# Reading a minibinder's interface with General stress protein 69

The starting design is a 65-residue minibinder with three helices, modelled against General stress protein 69.

Target sequence: MKYRKFGSLDYQASILGFGCMRLPVLNGDPGKINEPEAISLIRYAIDNGVNYIDTAYPYHQGQSEVLVGKALQNGYREKVKLATKLPLFRCQSREDFDLILNEQLKKLQTDHIDFYLLHGLNKATWEKAKSFDFADFLKKALADGRIKHVGFSFHDKFPVFQEIVDAYPWTFCQIQYNYMDTEFQAGNKGLKYAAEKGLAVIVMEPLKGGKLVKNPPSSILNIWDKAEVKRSPAEWALRWVWNHPEVTILLSGMSTKEQVDENLRLAGNSEADSLTDKEHKLIDEVRKQYLSLNKVDCTACGYCQPCPSGVNIPNNFALYNDAHIYDDFSSSRFAYNTFFTPESKASACIECGACEEACPQQLPIREHLKEVQKAFEPNPS

Starting design: KSEMKKAFEEFFALMNTFSQDEQAEIMQDFAFLAKEKFPDVDVELITNEEAYKVQKKLLERLIEQ

Folding the sequences together gives this model.
């Protein structure tokens, strides 16, 4: 296991953190954790040098925190730093912050949380946190010892990230980061900005929700095959993240002993600034090849919005492009039919052409929306 | 239909507070509830009416308990 200093703290963090969002379950039921197996996995990781355990209020229908509390008994709690998150989406008042934190302490069977996050900050949830005076809550929870250090997880664009970082003396942040998402959400700018401000940075989504390892196209595998040192797509993705000295911890959801063993092996030999110039160029070639699989050259600029019929044209094209880029229509189709409001879908298009007149790239938007509908929606009547 | 639109909007806003892996875990909850409520459903091609009913149950669990 390799270790890195956690921001300004006298804590040598394992570069691998255990994310408790994909624990083994019974009969495919996310609410029914296989407790003997899950406890064994967590303790095995700790026994092999993992010292950062991450959970959250909603994970496994609330059962993840309960399970982690059990797993950290018998002397394990003192071997690790424990992180969980305030579910802002569940809060209706300032008082809910204390009620929920006290509930989490009971579920986790501990008198304190080492690293407490505001969960899922974007512009809207940030405004909600401010409206309930999150700073007063954090001050009191720090003073009474229920939490030791404070941070946030983040899902918006860099200007919002900078605003949040500047507004409070955070110890750390948690950002999405991988070799495809260098300019998505916090991105490269967010990583560098947080590090300059002295925050420890925890990376989530190092595999882009598994897209970088699930069914890579032969064109991608052929590029990886050029490497002098042969590595799996997963190893390339993890080593790329750990290559950044600004990254303190990489979080991984691990469901099997095989996954834990692989990540422990990689965490044992992944040094910052260890990728060669040739390896950087290889990863850049992979990124460019993935981007070349784009079907629609939409930049999500939004000049086509609002659509008179309500179609969310940039989001339709983003899901369509992801399906082609990662050869994963199943995931995009599922998201499309569960996330999008009925009027936001391609089938709501009335073919008025206003979007094509407004598009600075003059994309054939109506034609592409028919392609999206055909790919993602049930057969039209 | 007004209620359906509001439920979809609330669900979309909630999902935007989660990472891809966190969304995938919530979507597994969604799929499990969908199969429980509609045994023959193809979750990738779930209808608006079916998705609405599953979203309501999932939102109750996540927000209201």
């Amino acid at each position: 296991m390799k270790y890195r200093k956690f921001g300004s703290l006298d804590y040598q963090a394992s570069i691998l953190g255990f994310g408790c969002m994909r624990l083994p379950v019974l009969n495919g039921d996310p609410g029914k954790i296989n407790e003997p197996e899950a406890i064994s996995l967590i303790r095995y990781a700790i026994d092999n040098g993992v010292n950062y355990i991450d959970t959250a209020y909603p994970y496994h229908q609330g059962q993840s925190e309960v399970l982690v509390g059990k797993a950290l008994q018998n002397g394990y709690r003192e071997k690790v730093k424990l992180a969980t998150k305030l579910p802002l989406f569940r809060c209706q008042s300032r008082e809910d912050f204390d009620l929920i934190l006290n509930e989490q302490l009971k579920k986790l069977q501990t008198d304190h949380i080492d690293f407490y996050l505001l969960h899922g900050l974007n512009k809207a949830t940030w405004e909600k946190a401010k409206s309930f005076d999150f700073a007063d809550f954090l001050k009191k929870a720090l003073a009474d010892g229920r939490i030791k250090h404070v941070g946030f997880s983040f899902h918006d664009k860099f200007p919002v990230f900078q605003e949040i970082v500047d507004a409070y003396p955070w110890t750390f942040c948690q950002i999405q980061y991988n070799y495809m998402d260098t300019e998505f959400q916090a991105g490269n700018k967010g990583l560098k900005y947080a590090a300059e401000k002295g925050l420890a940075v925890i990376v989530m989504e190092p595999l882009k929700g598994g897209k970088l390892v699930k069914n890579p196209p032969s064109s991608i595998l052929n590029i990886w095959d050029k490497a002098e040192v042969k590595r799996s797509p997963a190893e390339w993705a993890l080593r790329w993240v750990w290559n950044h000295p600004e990254v303190t911890i990489l979080l991984s959801g691990m469901s099997t002993k095989e996954q834990v063993d692989e990540n422990l092996r990689l965490a044992g030999n992944s040094e910052a600034d260890s990728l060669t110039d040739k390896e950087h160029k290889l990863i850049d070639e992979v990124r460019k090849q993935y981007l070349s699989l784009n079907k629609v050259d939409c930049t999500a600029c939004g000049y086509c919005q609002p659509c008179p019929s309500g179609v969310n044209i940039p989001n339709n094209f983003a899901l369509y492009n992801d399906a082609h880029i990662y050869d994963d229509f199943s995931s995009s189709r599922f998201a499309y039919n569960t996330f999008f409001t009925p009027e936001s879908k391609a089938s709501a298009c009335i073919e008025c052409g206003a979007c094509e007149e407004a598009c600075p790239q003059q994309l054939p938007i109506r034609e592409h929306l028919k392609e999206v509908q055909k790919a993602f929606e049930p057969n039209p009547s | 239909k007004s209620e359906m639109k509001k439920a979809f909007e609330e669900f979309f806003a909630l999902m935007n507070t989660f990472s891809q892996d966190e969304q995938a875990e919530i979507m597994q909850d969604f799929a499990f509830l969908a199969k429980e409520k509609f045994p023959d459903v193809d979750v990738e091609l779930i209808t608006n009416e079916e998705a609405y009913k599953v979203q309501k149950k999932l939102l109750e669990r996540l927000i209201e308990q």

The binder's helix 1 gathers F8, F11, F12 and M15 around the target's T338 to T341, with M27 and F30 of helix 2 alongside. A polar stretch, binder S19 to E22, hydrogen-bonds to target residues including Y59, H119 and E205. The loop after helix 2 lies along target R333 and N337, and helix 3 reaches target R90.

All structures and binding effects here are computed; none of these binders has been made or tested.

## Helix 2 and the edges of the interface

How does the starting design respond to F11N/E22W/E25L/F30L?

Result: It is predicted to bind far worse, and no reliable bound arrangement emerges. The swaps remove aromatic rings that meet target F334, T338 and F339, plus the glutamate that hydrogen-bonds to target Y59 and H119. Any of these losses could contribute.

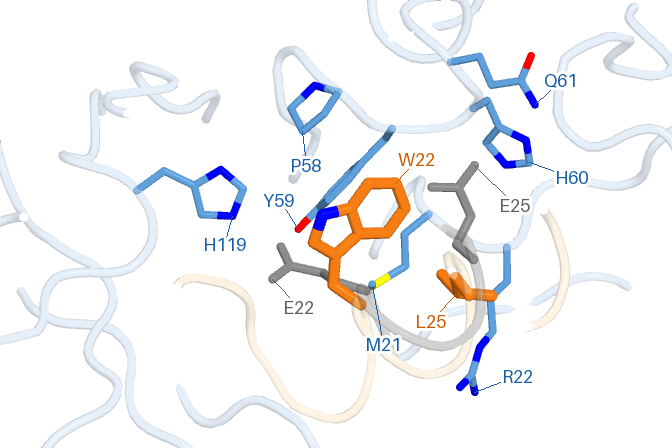
E22W and E25L, with old side chains in gray, new ones in orange, and target residues including Y59, H60 and H119 in blue. Each close-up shows one of several predicted models, with close polar atoms joined by dashes; some don't hold up in repeat predictions, and the text doesn't count them.

What happens with I46N/I63W?

Result: This design is also predicted to bind far worse than the start, and its placement is uncertain. Binder I46 originally rests against target N337, while I63 only grazes target F89, R90 and Q92. Lost nonpolar packing or added bulk might be responsible, but these modest contacts do not explain so large a drop.

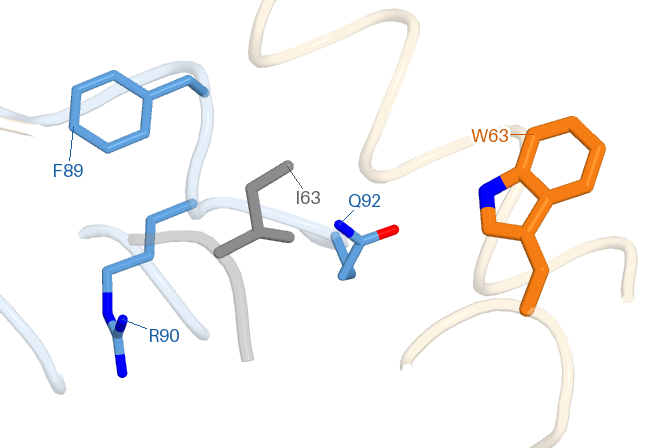
I63W, laid onto the earlier design's pose, beside target F89, R90 and Q92.

What does Q20R/N48Y do?

Result: Predicted binding is about the same, so the starting design stays. Binder R20 keeps the backbone hydrogen bond to target E205, but loses the bond to G209 and brings positive charge near the target's K208 and K211. In helix 3, Y48 trades a hydrogen bond to target K345 for contact with T341, still touching P342. The swaps may each be neutral, or may cancel.

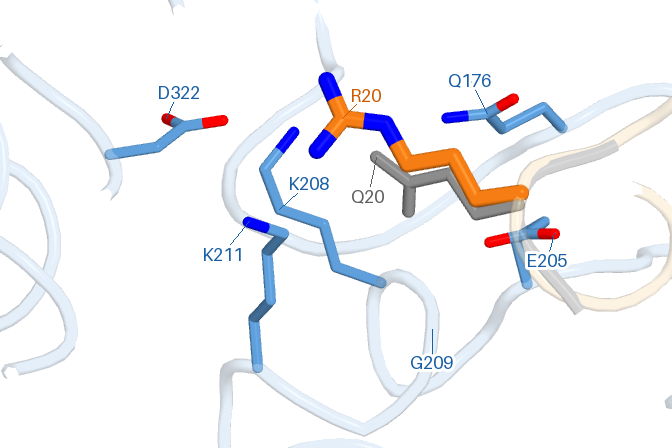
Q20R among target E205, K208, G209 and K211.

How does the pairing E25P/N48Y compare?

Result: The design is predicted to bind better, and both swaps carry forward. In helix 2, P25 gives up a hydrogen bond to the backbone of target H60 and sits against target P30, while Y48 again meets target T341 and P342. Binder F18 gains contact with target P58, and binder A31 loses its packing with target F334. Proline's compact nonpolar ring plausibly suits its new neighbour, though neither swap is tried alone.

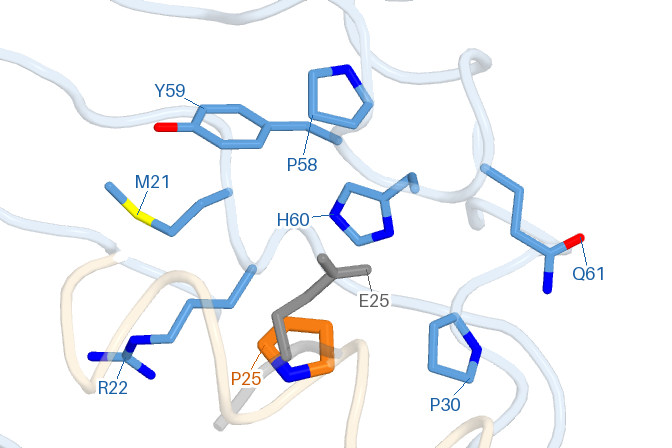
E25P near target R22, P30 and H60.

## The binder's loop and the target's aromatic patch

What follows from adding N16Q/L45Y/R61Q/I63V?

Result: Predicted to bind better, this becomes the best design so far, with all four swaps kept. Where the loop's L45 touches target R333, Y45 hydrogen-bonds to it and extends across target F376, E377 and P378. Binder Q61 gains a backbone hydrogen bond to target R90, while binder positions 16 and 63 remain peripheral. The ring's wider reach is a plausible cause, although the swaps are not separated.

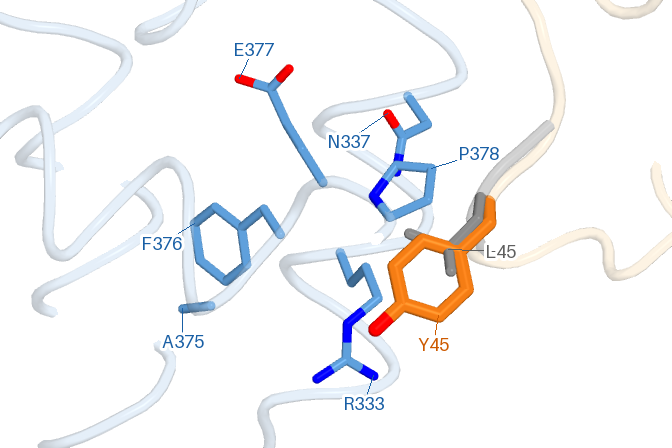
L45Y with target R333, F376, E377 and P378.

How does F8M/F11I/M27L/L62F fare?

Result: It is predicted to bind much worse than the best design so far. Binder F8 spans target T338 to T341, whereas M8 only brushes that stretch. Binder I11 lacks the old contact with target F339, and L27 that with target T338. Binder F62 reaches target P58 and F89 but drops the backbone bond to R90. All four replacements are hydrophobic, which suggests that shape matters as well.

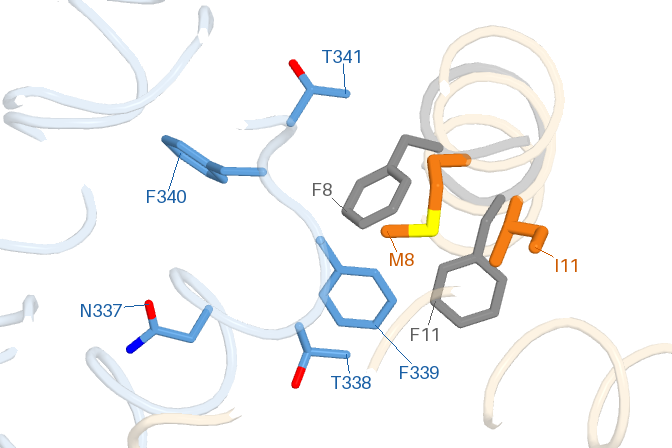
F8M and F11I beside target T338, F339, F340 and T341.

What is the effect of F8A/F30I/Y45G/Q55Y?

Result: The design is predicted to bind far worse. Binder A8 and G45 keep only faint contacts where rings cover broad surfaces in the best design so far, and I30 holds target F334 but loses T338. Binder Y55 retains the hydrogen bond to the target's T338 backbone and adds packing there, apparently too little to offset the lost aromatic surface.

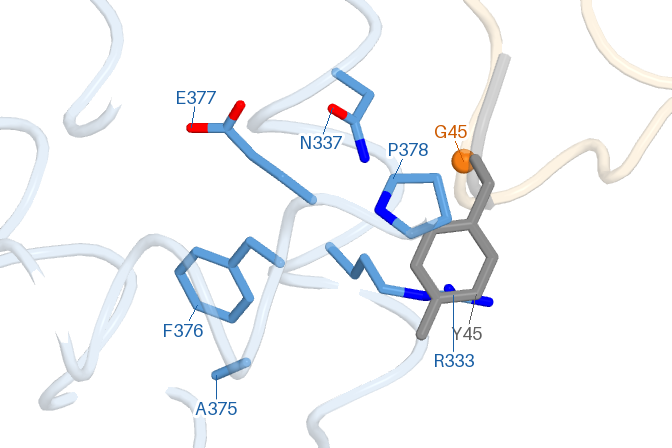
Y45G opposite target R333, N337 and F376 to P378.

## Along helix 2 and back to the loop

Where does Q28E/D29M leave the design?

Result: It is predicted to bind about as well as before, and neither swap is kept. Binder M29 removes a negative charge near the target's own D29, but replaces a hydrogen bond to target Q61 with packing. Binder E28 loosens the contact with target P30. Relief of repulsion may balance these losses.

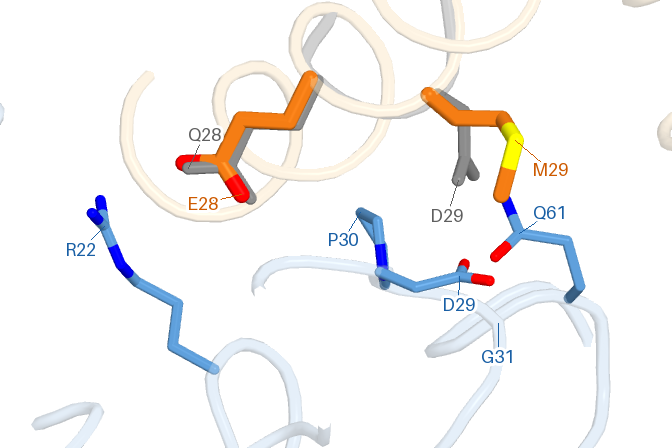
D29M and Q28E near target D29, P30 and Q61.

What comes of F11L/D21T/E22Y/Q28L?

Result: This combination is predicted to bind far worse, with no dependable placement on the target. It removes binder D21's salt bridge to target R22 and the E22 carboxylate that bonds to target Y59 and H119. Losing both acids may be costly, but the side chains facing target F339 and P30 change too.

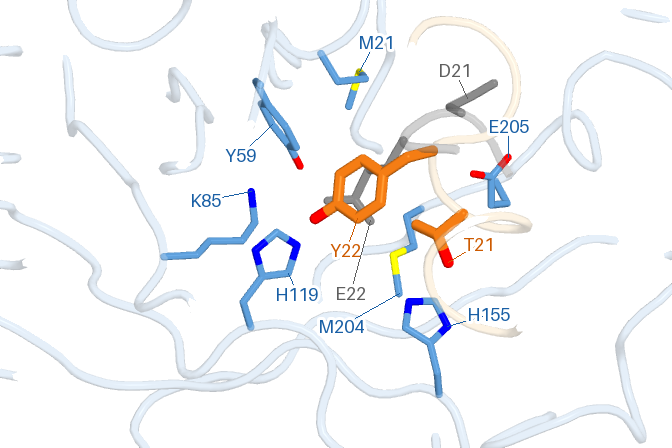
E22Y and D21T, superimposed on the earlier design's pose, with target Y59, H119 and E205.

How does M27V/Y45W affect binding?

Result: The design is predicted to bind worse. The shorter V27 keeps target F334 but no longer reaches T338 or F339, and valine generally suits helices less well than methionine. Binder W45 covers the same residues as tyrosine without the hydrogen bond to target R333, and binder E44 gains contact with target F334. Either swap could account for the decline.

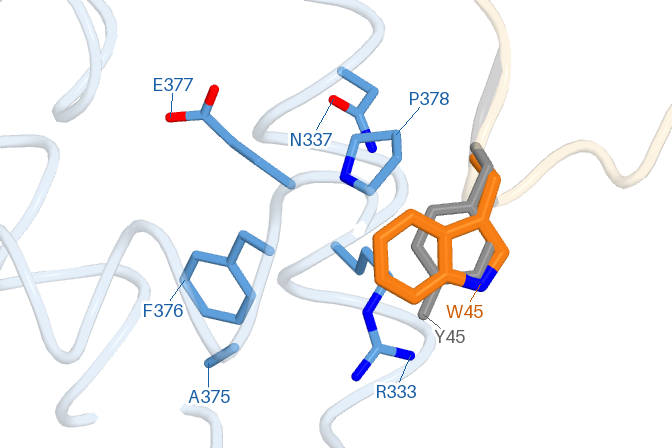
Y45W alongside target R333 and F376 to P378.

And what about F12W/Y45F?

Result: Predicted binding is essentially unchanged, and the best design so far stands. Binder W12 still meets target F339, though F8 loses target T338. Binder F45 keeps target R333, E377 and P378, without the hydrogen bond or the F376 contact. The tyrosine hydroxyl therefore seems dispensable, unless W12 compensates.

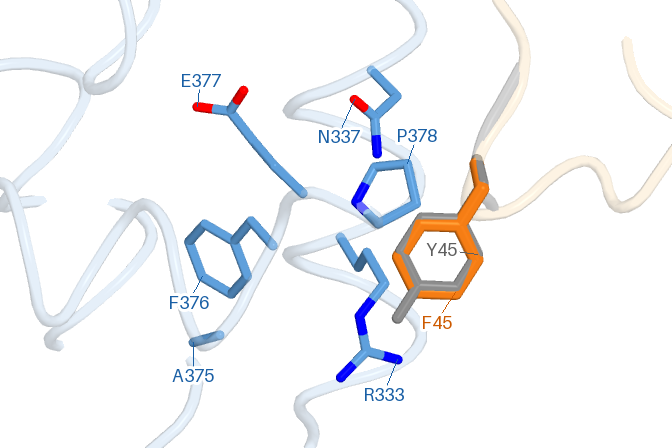
Y45F with target R333, E377 and P378.

## Around target Y59, H119 and R333

What does F18T/E22R/Y45E/L62D bring?

Result: It is predicted to bind far worse, and the complex is too uncertain to show new contacts. The binder loses the F18 ring from target P58, F89 and H119, loses the Y45 ring, reverses the charge at 22 and adds an acid at 62. Their separate costs are unknown.

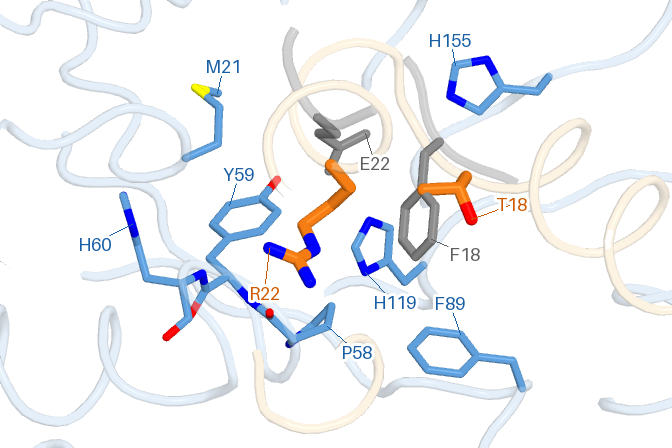
E22R and F18T, placed on the earlier design's pose, near target P58, Y59, F89 and H119.

How does the design take M15F/E22D?

Result: It is predicted to bind much worse. Yet binder F15 still meets target F339, and D22 keeps the hydrogen bonds to target Y59 and H119. Nearby contacts shuffle: binder F8 loses target T338, F18 loses target P58, and T17 moves from target G120 to T125, while binder S19 and P25 gain packing. A shorter acid or bulkier ring may strain the fit, but the contacts do not clearly explain the drop.

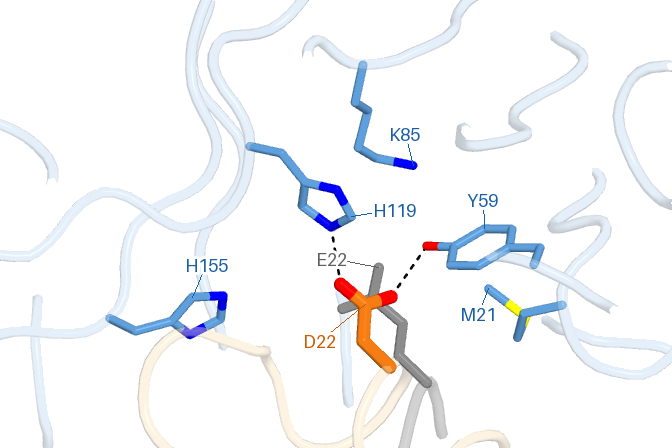
E22D with target Y59, K85 and H119.

What changes with A31I/Y45D/I46S/L62F?

Result: The design is predicted to bind far worse. Binder D45 forms a salt bridge with target R333 but leaves F376 and E377, and binder S46 scarcely reaches target N337. Binder F8 and E44 lose packing with target F339 and R333, respectively. New contacts from I31 to target F334 and from F62 to target P58 and F89 apparently cannot compensate.

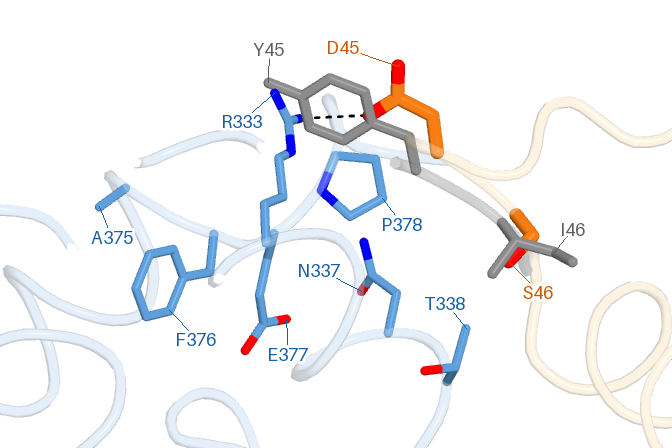
Y45D and I46S beside target R333, N337 and P378.

How does L14M/F18T/E22F/Q65Y turn out?

Result: This design is predicted to bind far worse, and it shifts on the target. Binder F22 touches target H119 but cannot make glutamate's hydrogen bonds. Binder M14 and T18 leave target F89, Y65 leaves target R90, and S19 loses its backbone bond to target H155. The original side chains may together hold this region in register.

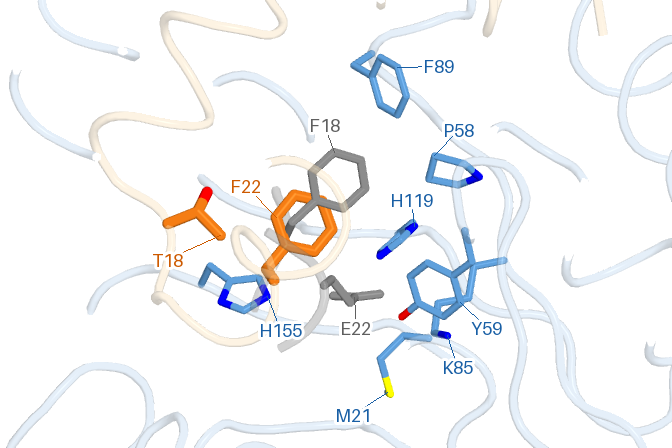
E22F and F18T among target Y59, F89, H119 and H155.

## The whole interface

The best design overall carries N16Q/E25P/L45Y/N48Y/R61Q/I63V and is predicted to bind far better than the start, with a confidently modelled interface.

Final design: KSEMKKAFEEFFALMQTFSQDEQAPIMQDFAFLAKEKFPDVDVEYITYEEAYKVQKKLLEQLVEQ

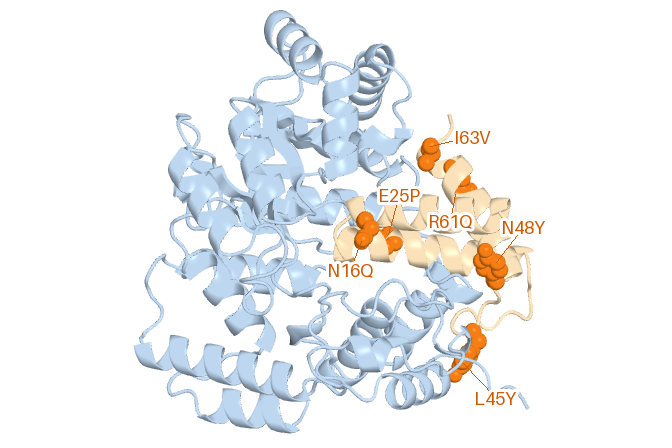
The final complex, with the target in pale blue, the binder in pale orange and the side chains that differ from the start as orange spheres.

Because every design combines swaps, preferences at single positions are inferences. The predictions favor large, well-fitted nonpolar side chains against the target's F334 and T338 to T341: phenylalanine at binder positions 8, 11 and 30, an aromatic at 12, and methionine at 15 and 27. They also favor keeping binder F18 against target P58, F89 and H119, binder D21 paired with target R22, and binder E22 bonded to target Y59 and H119. Every design that replaces E22, even with aspartate, is predicted to bind far worse.

Around this core, the predictions favor proline at binder position 25 against target P30, tyrosine at 48 against target T341 and P342, and tyrosine or phenylalanine at 45 between target R333 and P378, with binder I46 retained beside it. Binder positions 20, 28 and 29 appear more tolerant. The changes to avoid, on these predictions, are shrinking the interface rings, disturbing the acidic pair at 21 and 22, and giving up broad loop packing for a salt bridge.